# Binder design against N-acylneuraminate-9-phosphatase

The target is N-acylneuraminate-9-phosphatase.

Target sequence: MGLSRVQAVFFDLDNTLIDTAGASRLGMLEVIKLLQSKYQYEEEAEIICDKVQVKLSKECFHPYNTCITDLRTSHWEEAIRETKGGTDNRKLAEECYFLWKSTRLQHMTLAEDVKAMLTELRKEVRLLLLTNGDRQTQREKIEACACQSYFDAIVIGGEHKEEKPAPSIFYHCCDLLGVQPGDCVMVGDTLETDIQGGLNAGLKATVWINKNGIVPMKSSPVPHYMVSSVLELPALLPSIDCKLSKSA

Starting minibinder sequence: MRPMTPDRARAWLSARKRRFLALGARGDFEEQGEAHDRANTFYAALKEQYGDDALEILDEATR

This is the structural model for those sequences.
């Protein structure tokens, strides 16, 4: 009677419900297999993939004449040339890039235990997917994992004036579900968007998915809860339901 | 809608460069690629408005 229950849970998609980072790693492994089995590379296959990873991490911001597909294909072309030499690597680079990309999409899936968790949780609360990023990019991921049917609403930040961590997108989520911010929980893997945004909007709780046990910087926002997996969320809900306002 | 001034274009592009680099540092390559292509679309519109001067605006924004 005196304690309010959680009315809605907002979930991030990437590295929260789907293993986006793991899918990228599986993509690299598939390219290694291609290079070794079809093209008879040995240790060069791993060297090439490591070089591409470095090139991805150091991408320069050059928006004026190159789409991301061409830029990313060039990383593979350069990595192959630096490792094996040659001047005619573009077709192999394209094959590597598209294999990496397609393999990633194949592995952007909801695990069966995540599906079961969402299904059971939805019997108790409203579920909303709140994901930053471009409309087309995030719709591809949503389609690949077929997650639409598990949620009462889906909000893609790129479709709105502001995205996480702006409180306005969280208020929009609340309006869509007919709930108050103080009755909602944000669950995500990114301190600077998911956790900061939930705090900015005054949500009842924020749950940080810290799969790798990272120690946050002192300047990082402080989540109400930290877990290793989204699967731990149902066990937290009774504690969150009992949470009172921080009047002091 | 107001026309894009060179100062507003520089601010927008500079903010997008910062977001692009931050996404790359996190390994969020799908989102990083989206940020790149969104900036590409913005620059194409800037080039339509300013012609060859758009490149100098970009260079100043990303210095």
């Amino acid at each position: 009677m005196g304690l309010s229950r959680v009315q809605a849970v907002f979930f991030d998609l990437d590295n929260t419900l789907i293993d986006t980072a793991g899918a990228s790693r599986l993509g690299m492994l598939e390219v290694i297999k291609l290079l070794q089995s079809k093209y008879q590379y040995e240790e060069e296959a791993e060297i090439i993939c490591d070089k591409v990873q470095v090139k991805l991490s150091k991408e320069c911001f050059h928006p004026y004449n190159t789409c991301i597909t061409d830029l990313r294909t060039s990383h593979w072309e350069e990595a192959i040339r630096e490792t094996k030499g040659g001047t005619d690597n573009r077709k192999l680079a394209e094959e590597c890039y598209f294999l990496w990309k397609s393999t990633r999409l194949q592995h952007m899936t909801l695990a069966e235990d995540v599906k079961a968790m969402l299904t059971e949780l939805r019997k108790e609360v409203r579920l909303l997917l709140l994901t930053n990023g471009d409309r087309q990019t995030q719709r591809e991921k949503i389609e690949a994992c077929a997650c639409q049917s598990y949620f009462d609403a889906i909000v893609i930040g790129g479709e709105h004036k502001e995205e996480k961590p702006a409180p306005s997108i969280f208020y929009h989520c609340c309006d869509l579900l007919g709930v108050q911010p103080g009755d909602c929980v944000m669950v995500g893997d990114t301190l600077e968007t998911d956790i900061q945004g939930g705090l900015n909007a005054g949500l009842k709780a924020t749950v940080w998915i810290n799969k790798n046990g990272i120690v946050p910087m002192k300047s990082s926002p402080v989540p109400h809860y930290m877990v290793s997996s989204v699967l731990e969320l149902p066990a937290l809900l009774p504690s969150i339901d009992c949470k009172l306002s921080k009047s002091a | 809608m107001r026309p894009m001034t060179p100062d507003r274009a520089r601010a927008w592009l500079s903010a997008r460069k910062r977001r692009f680099l931050a996404l790359g540092a996190r390994g969020d390559f799908e989102e990083q690629g989206e940020a790149h292509d969104r900036a590409n679309t913005f620059y194409a519109a800037l080039k339509e408005q300013y012609g060859d001067d758009a490149l100098e605006i970009l260079d100043e924004a990303t210095r």

All structures and binding effects here come from computation, not measurement.

## 1. Position 37

How does tryptophan in place of the binder's Asp37 affect the thermodynamic favourability of binding?

It is predicted to go down. Asp37, on helix 2, rests against target Ile68 and hydrogen-bonds to its backbone. The variant cannot be placed reliably on the target, so the loss of that bond is only a likely cause. The starting design remains the running best.

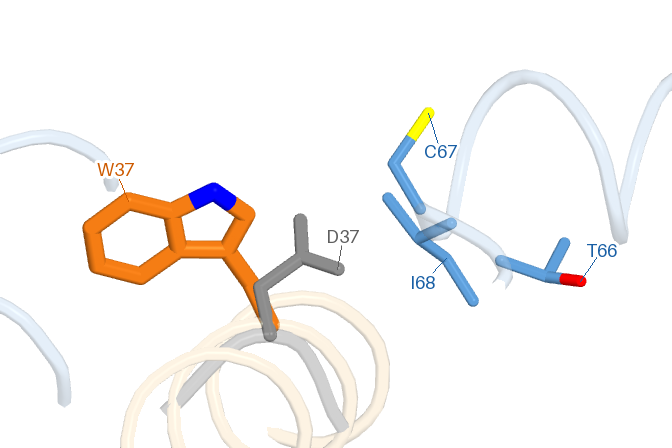
Tryptophan in place of Asp37, overlaid on the earlier pose, with the old side chain grey, the new one orange and target Thr66, Cys67 and Ile68 blue. The close-ups each come from a single predicted structure, whose polar contacts are dashed; only those that persist from model to model count as bonds in the text.

## 2. Position 20

With isoleucine in place of Phe20, would the binder hold the target more firmly?

No, less firmly, by prediction, and the swap is dropped. The ring of Phe20, on helix 1, lies against target Glu59, Cys60 and Phe61. No dependable pose emerges for the variant, but a smaller, branched side chain plausibly covers this loop less well.

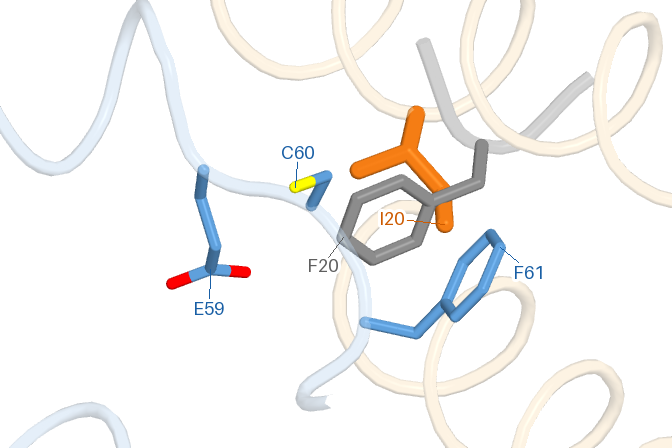
Isoleucine in place of Phe20, with target Glu59, Cys60 and Phe61.

## 3. Position 40

Does tryptophan in place of the binder's Asn40 raise, lower or preserve binding?

It roughly preserves predicted binding. Asn40, on helix 2, touches target Pro63 and hydrogen-bonds to its backbone. Tryptophan gives up the bond but spreads across Pro63, Tyr64, Thr66 and Cys67, which may compensate. The running best keeps asparagine.

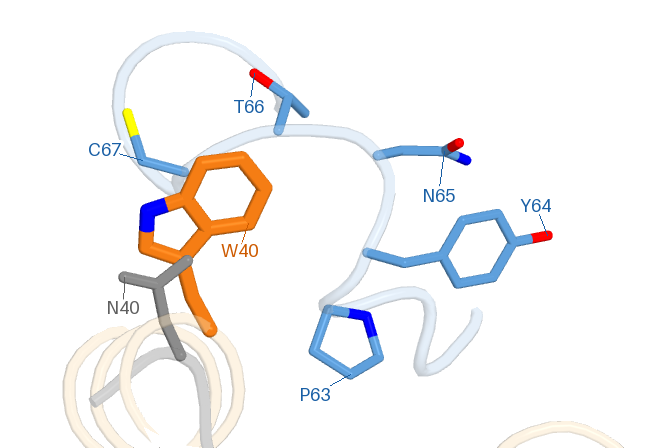
Tryptophan in place of Asn40, with target Pro63 through Cys67.

## 4. Position 26

What happens to the favourability of binding with tyrosine in place of the binder's Arg26?

It falls in the prediction, so arginine stays. From helix 1, Arg26 forms a salt bridge with target Asp189 and a hydrogen bond with Thr190. The variant's placement is uncertain, but neutral tyrosine cannot supply the charge pairing, which probably matters.

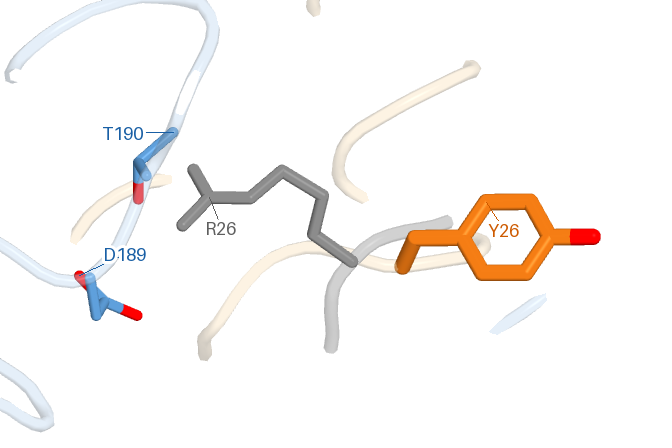
Tyrosine in place of Arg26, overlaid on the earlier pose, with target Asp189 and Thr190.

## 5. Position 29

Would the binder grip more firmly with glutamate in place of Phe29?

No, its predicted grip is weaker, and the swap is set aside. Phe29, early in helix 2, leans on target Leu56 while its backbone hydrogen-bonds to target Arg72. The variant yields no trustworthy pose, though a charged group is presumably a poor partner for leucine.

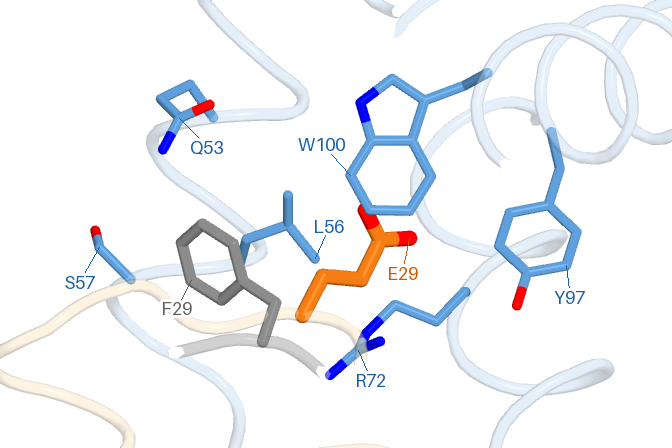
Glutamate in place of Phe29, overlaid on the earlier pose, with target residues including Leu56 and Arg72.

## 6. Position 37

Is binding raised, lowered or preserved by serine in place of the binder's Asp37?

Predicted binding is lowered, and the pose is unresolved. A small replacement now fares worse as well as a large one, so bulk alone is an unlikely explanation. Aspartate, which stays, may have the reach and chemistry to suit the backbone of target Ile68.

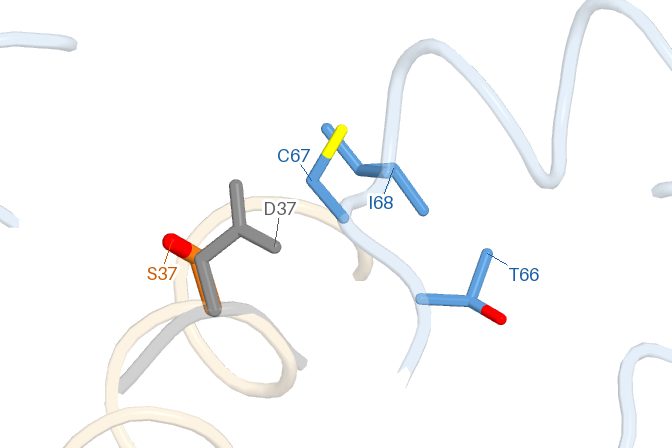
Serine in place of Asp37, overlaid on the earlier pose, with target Thr66, Cys67 and Ile68.

## 7. Position 30

How does the favourability of binding respond to arginine in place of the binder's Glu30?

It is computed to drop, so glutamate is retained. Glu30, on helix 2, forms a salt bridge with target Arg104 and touches Lys141, although the target's like-charged Glu140 is close. Arginine may be repelled by the positive residues, but there is no reliable pose to confirm this.

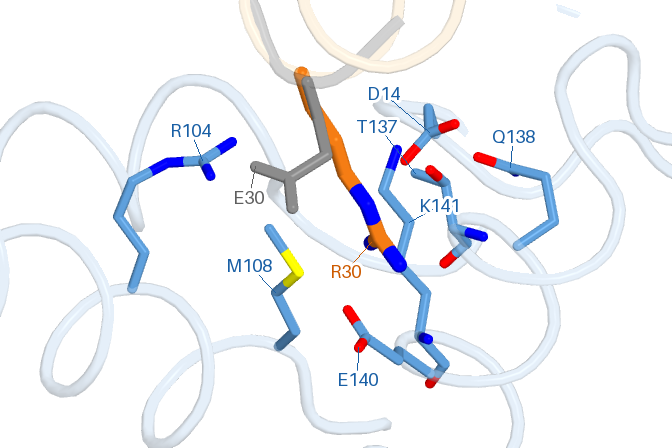
Arginine in place of Glu30, overlaid on the earlier pose, with target residues including Arg104, Glu140 and Lys141.

## 8. Positions 20, 30 and 37

Would the binder hold on more firmly with histidine in place of Phe20, glutamine in place of Glu30 and isoleucine in place of Asp37?

No, it is expected to hold less firmly, and none is kept. The swaps make the ring by target Phe61 more polar, remove the charge paired with target Arg104 and take away the group bonded to target Ile68. The pose is uncertain, and no single swap can be blamed.

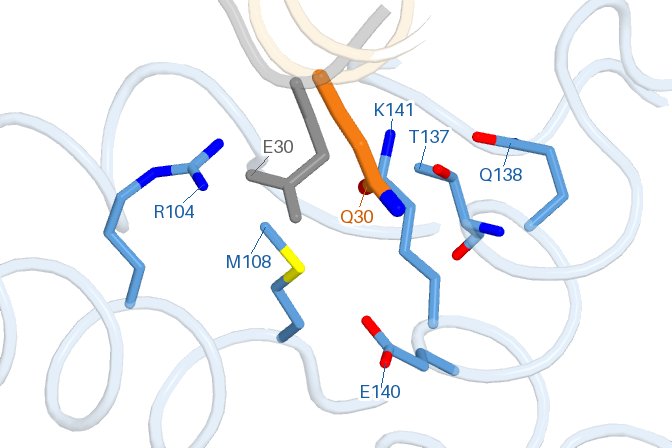
Glutamine in place of Glu30, overlaid on the earlier pose, with target residues including Arg104 and Lys141.

## 9. Position 58

Does tryptophan in place of the binder's Leu58 raise, lower or preserve binding?

It raises predicted binding greatly, giving a new running best. Leu58, on helix 3, sits against target Pro63 and Tyr64. Tryptophan lies along Phe61, His62 and Pro63 and hydrogen-bonds to the backbone of Phe61, which a leucine side chain cannot do.

The whole pose also shifts. Binder Glu30 reaches target Trp100, and binder Glu31 forms a salt bridge with target Arg104. Binder His36 trades target Thr66 and Ile68 for Phe61, which binder Arg16 leaves. The gain may reflect both the broad ring and this resettling.

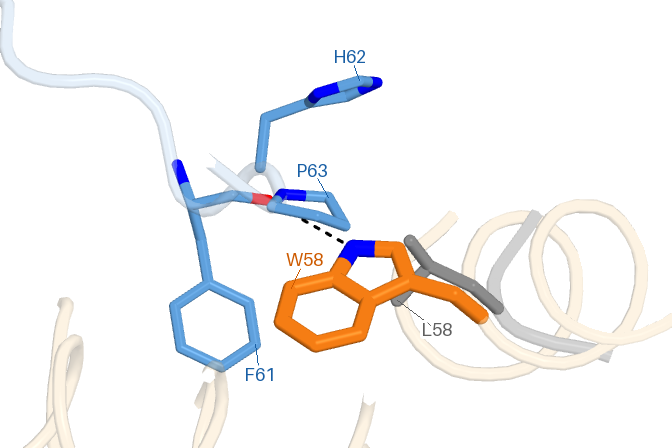
Tryptophan in place of Leu58, with the old binder overlaid on the new pose beside target Phe61, His62 and Pro63.

## 10. Position 20

How is the favourability of binding affected by valine in place of Phe20 in the running best?

It is predicted to fall sharply, so phenylalanine stays. The variant has no convincing pose. As with isoleucine, a short, branched side chain probably cannot replace a flat ring against target Glu59, Cys60 and Phe61.

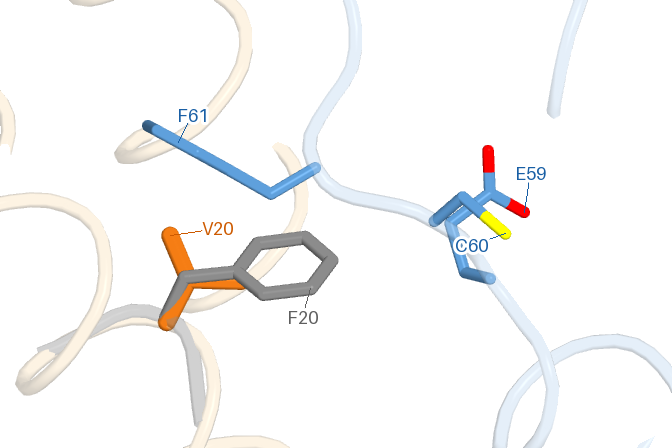
Valine in place of Phe20, overlaid on the earlier pose, with target Glu59, Cys60 and Phe61.

## 11. Positions 8, 17 and 40

Given glutamine in place of Arg8, valine in place of Lys17 and isoleucine in place of Asn40, would the binder hold more firmly?

No, far less firmly in the prediction, and all are discarded. On helix 1, position 8 has no lasting target contact either way, and position 17 still touches target Phe61. Ile40 stays against target Tyr64 but loses the hydrogen bond that Asn40 now makes to its backbone.

Tyr64 also loses a hydrogen bond with binder Asp37 and contact with binder His36, which meets target His62 instead. A looser hold on Tyr64 may contribute, but this step cannot separate the swaps.

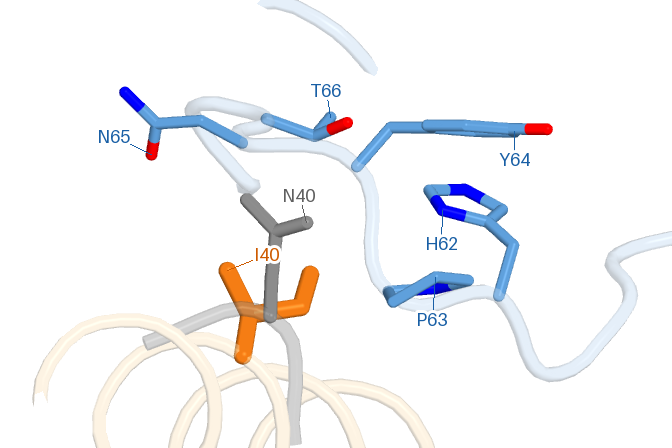
Isoleucine in place of Asn40, with target His62 through Thr66.

## 12. Position 30

Does aspartate in place of the binder's Glu30 strengthen, weaken or preserve binding?

It weakens predicted binding and is not kept. In the running best, Glu30 hydrogen-bonds to target Tyr97, forms a salt bridge with Lys101 and lies against Trp100, Lys101 and Arg104. Aspartate still touches Trp100 and forms a salt bridge with Arg104, but loses Tyr97 and Lys101. Binder Arg2 also comes near the like-charged target Lys161. Reach appears to matter here as well as charge.

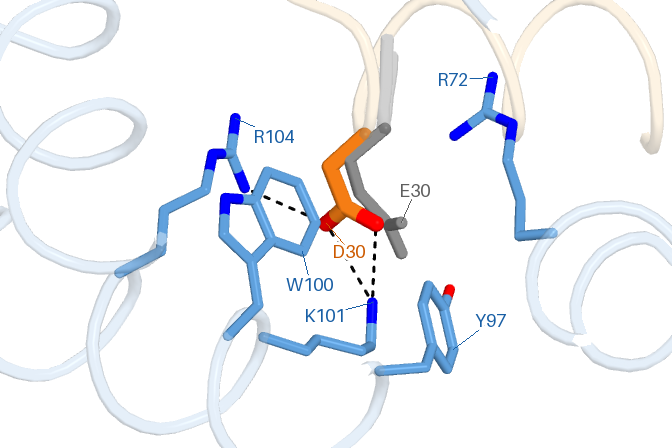
Aspartate in place of Glu30, with target Arg72, Tyr97, Trp100, Lys101 and Arg104.

## 13. Position 13

What does phenylalanine in place of the binder's Leu13 do to the favourability of binding?

It leaves the computed favourability about the same. Either side chain on this part of helix 1 only grazes target Phe61, so the ring seems to have little to gain. Leucine remains.

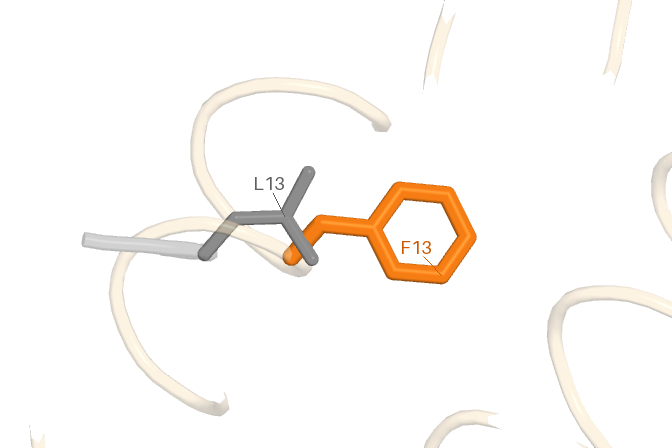
Phenylalanine in place of Leu13, with no target residue close enough to be drawn.

## 14. Position 24

Would the binder hold the target more firmly with lysine in place of Gly24?

Yes, more firmly, as modelled, and the swap joins the running best. Gly24, on helix 1, has no persistent contact. Lysine reaches target Ser57 and hydrogen-bonds to the backbone of Glu59. Binder Gln32 also gains hydrogen bonds to target Glu59 and the backbone of Leu56. A long hydrogen-bond donor apparently spans a gap that glycine leaves open.

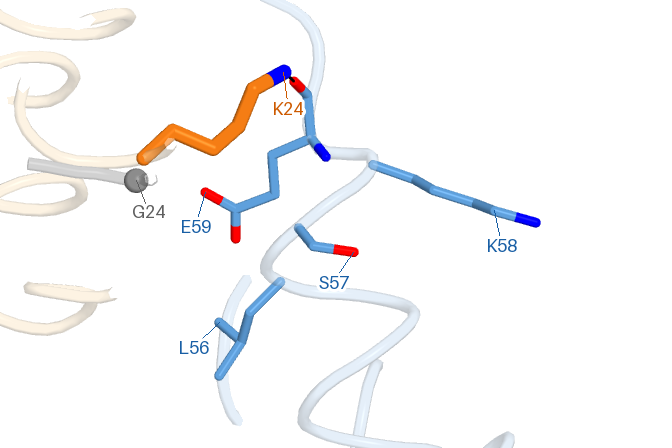
Lysine in place of Gly24, with target Leu56 through Glu59.

## 15. Positions 8, 19 and 42

Do glutamate in place of Arg8, glutamate in place of Arg19 and arginine in place of Phe42 together raise, lower or preserve the binder's affinity?

They raise predicted affinity, and all enter the running best. Position 8, previously unengaged, forms a salt bridge with target Lys161. On helix 1, Arg19 only brushes target Asn132, Gly133 and Glu163, whereas Glu19 settles against Thr193. On helix 2, Phe42 has no stable contact, and Arg42 just skims target Lys161.

Binder Met4, Ala15 and Arg16 gain contacts with target Lys161, Pro165 and the Lys164 backbone, respectively, and binder Glu34 no longer sits near the like-charged target Asp134. Better charge matching may help, but no swap can be credited alone.

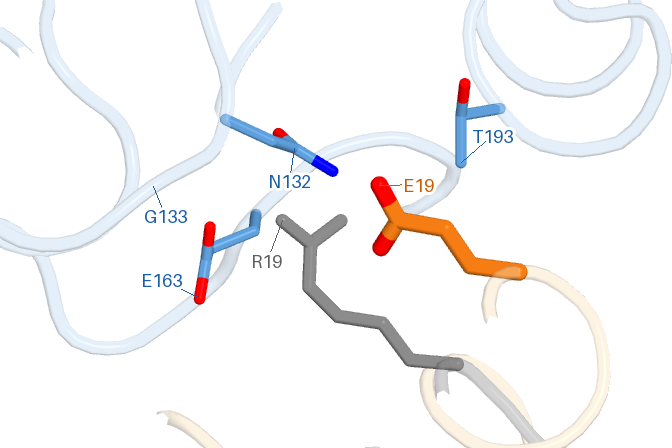
Glutamate in place of Arg19, with target Asn132, Gly133, Glu163 and Thr193.

## 16. Position 40

How does valine in place of the binder's Asn40 affect the favourability of binding?

It is essentially unaffected in the prediction, so asparagine stays. Valine rests on target Pro63, giving up the contact and backbone hydrogen bond with Tyr64. Elsewhere, gains and losses may cancel: binder Glu30 gains a hydrogen bond to target Tyr97, for example, while binder Lys24 loses one to the backbone of target Ser57. Losing the Asn40 bond is therefore unlikely to explain step 11 by itself.

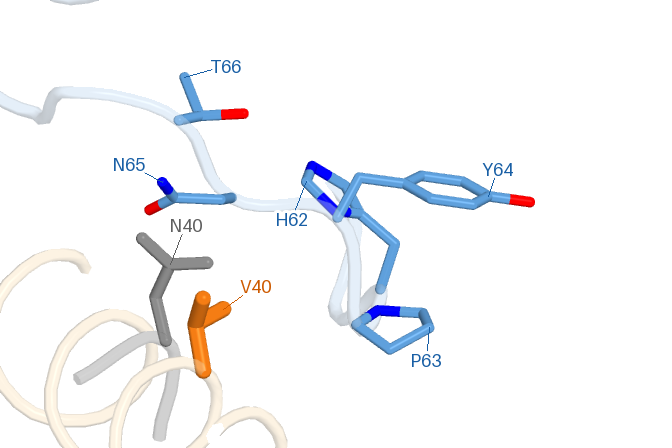
Valine in place of Asn40, with target His62 through Thr66.

## 17. Position 43

With phenylalanine in place of Tyr43, would the binder grip more firmly?

No, its predicted grip is about the same, and tyrosine is retained. Either ring reaches from helix 2 to target Pro63, suggesting that the hydroxyl adds little.

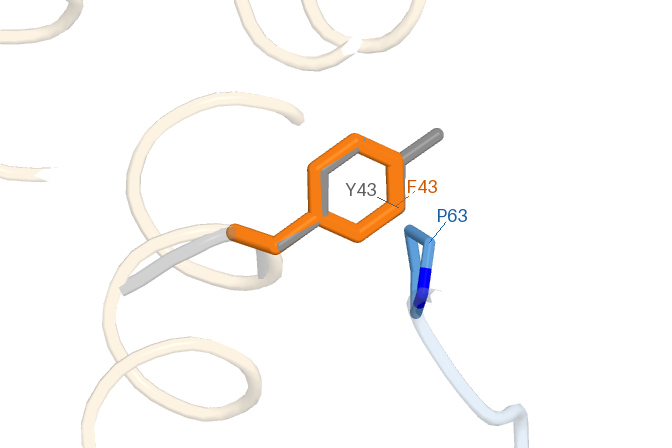
Phenylalanine in place of Tyr43, with target Pro63.

## What this target wants from a binder

The best design overall is: MRPMTPDEARAWLSARKREFLALKARGDFEEQGEAHDRANTRYAALKEQYGDDALEIWDEATR

It carries Trp58, Lys24, Glu8, Glu19 and Arg42 from steps 9, 14 and 15, and is predicted to bind far better than the start.

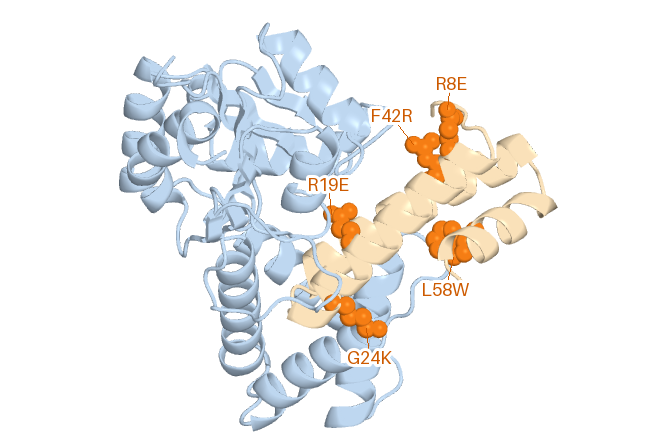
The final complex, with the target pale blue, the binder pale orange and the side chains that differ from the start as orange spheres.

The predictions favour broad aromatic side chains against the target loop from Glu59 to Tyr64, especially binder Phe20 and Trp58, with binder Phe29 covering target Leu56 nearby. They also favour polar groups with suitable charge and reach: binder Lys24 by the backbone of target Ser57 and Glu59, Arg26 opposite target Asp189, Glu30 among the positive residues around target Trp100, and Asp37 by target Tyr64 and Ile68. Binder Glu8, Glu19 and Arg42 are supported only as a set.

Binder positions 13, 40 and 43 tolerate the single swaps tried, without predicted gain. The predictions argue against small, branched side chains at 20, tyrosine at 26, glutamate at 29, a reversed charge or shorter side chain at 30, tryptophan or serine at 37, and the combinations in steps 8 and 11.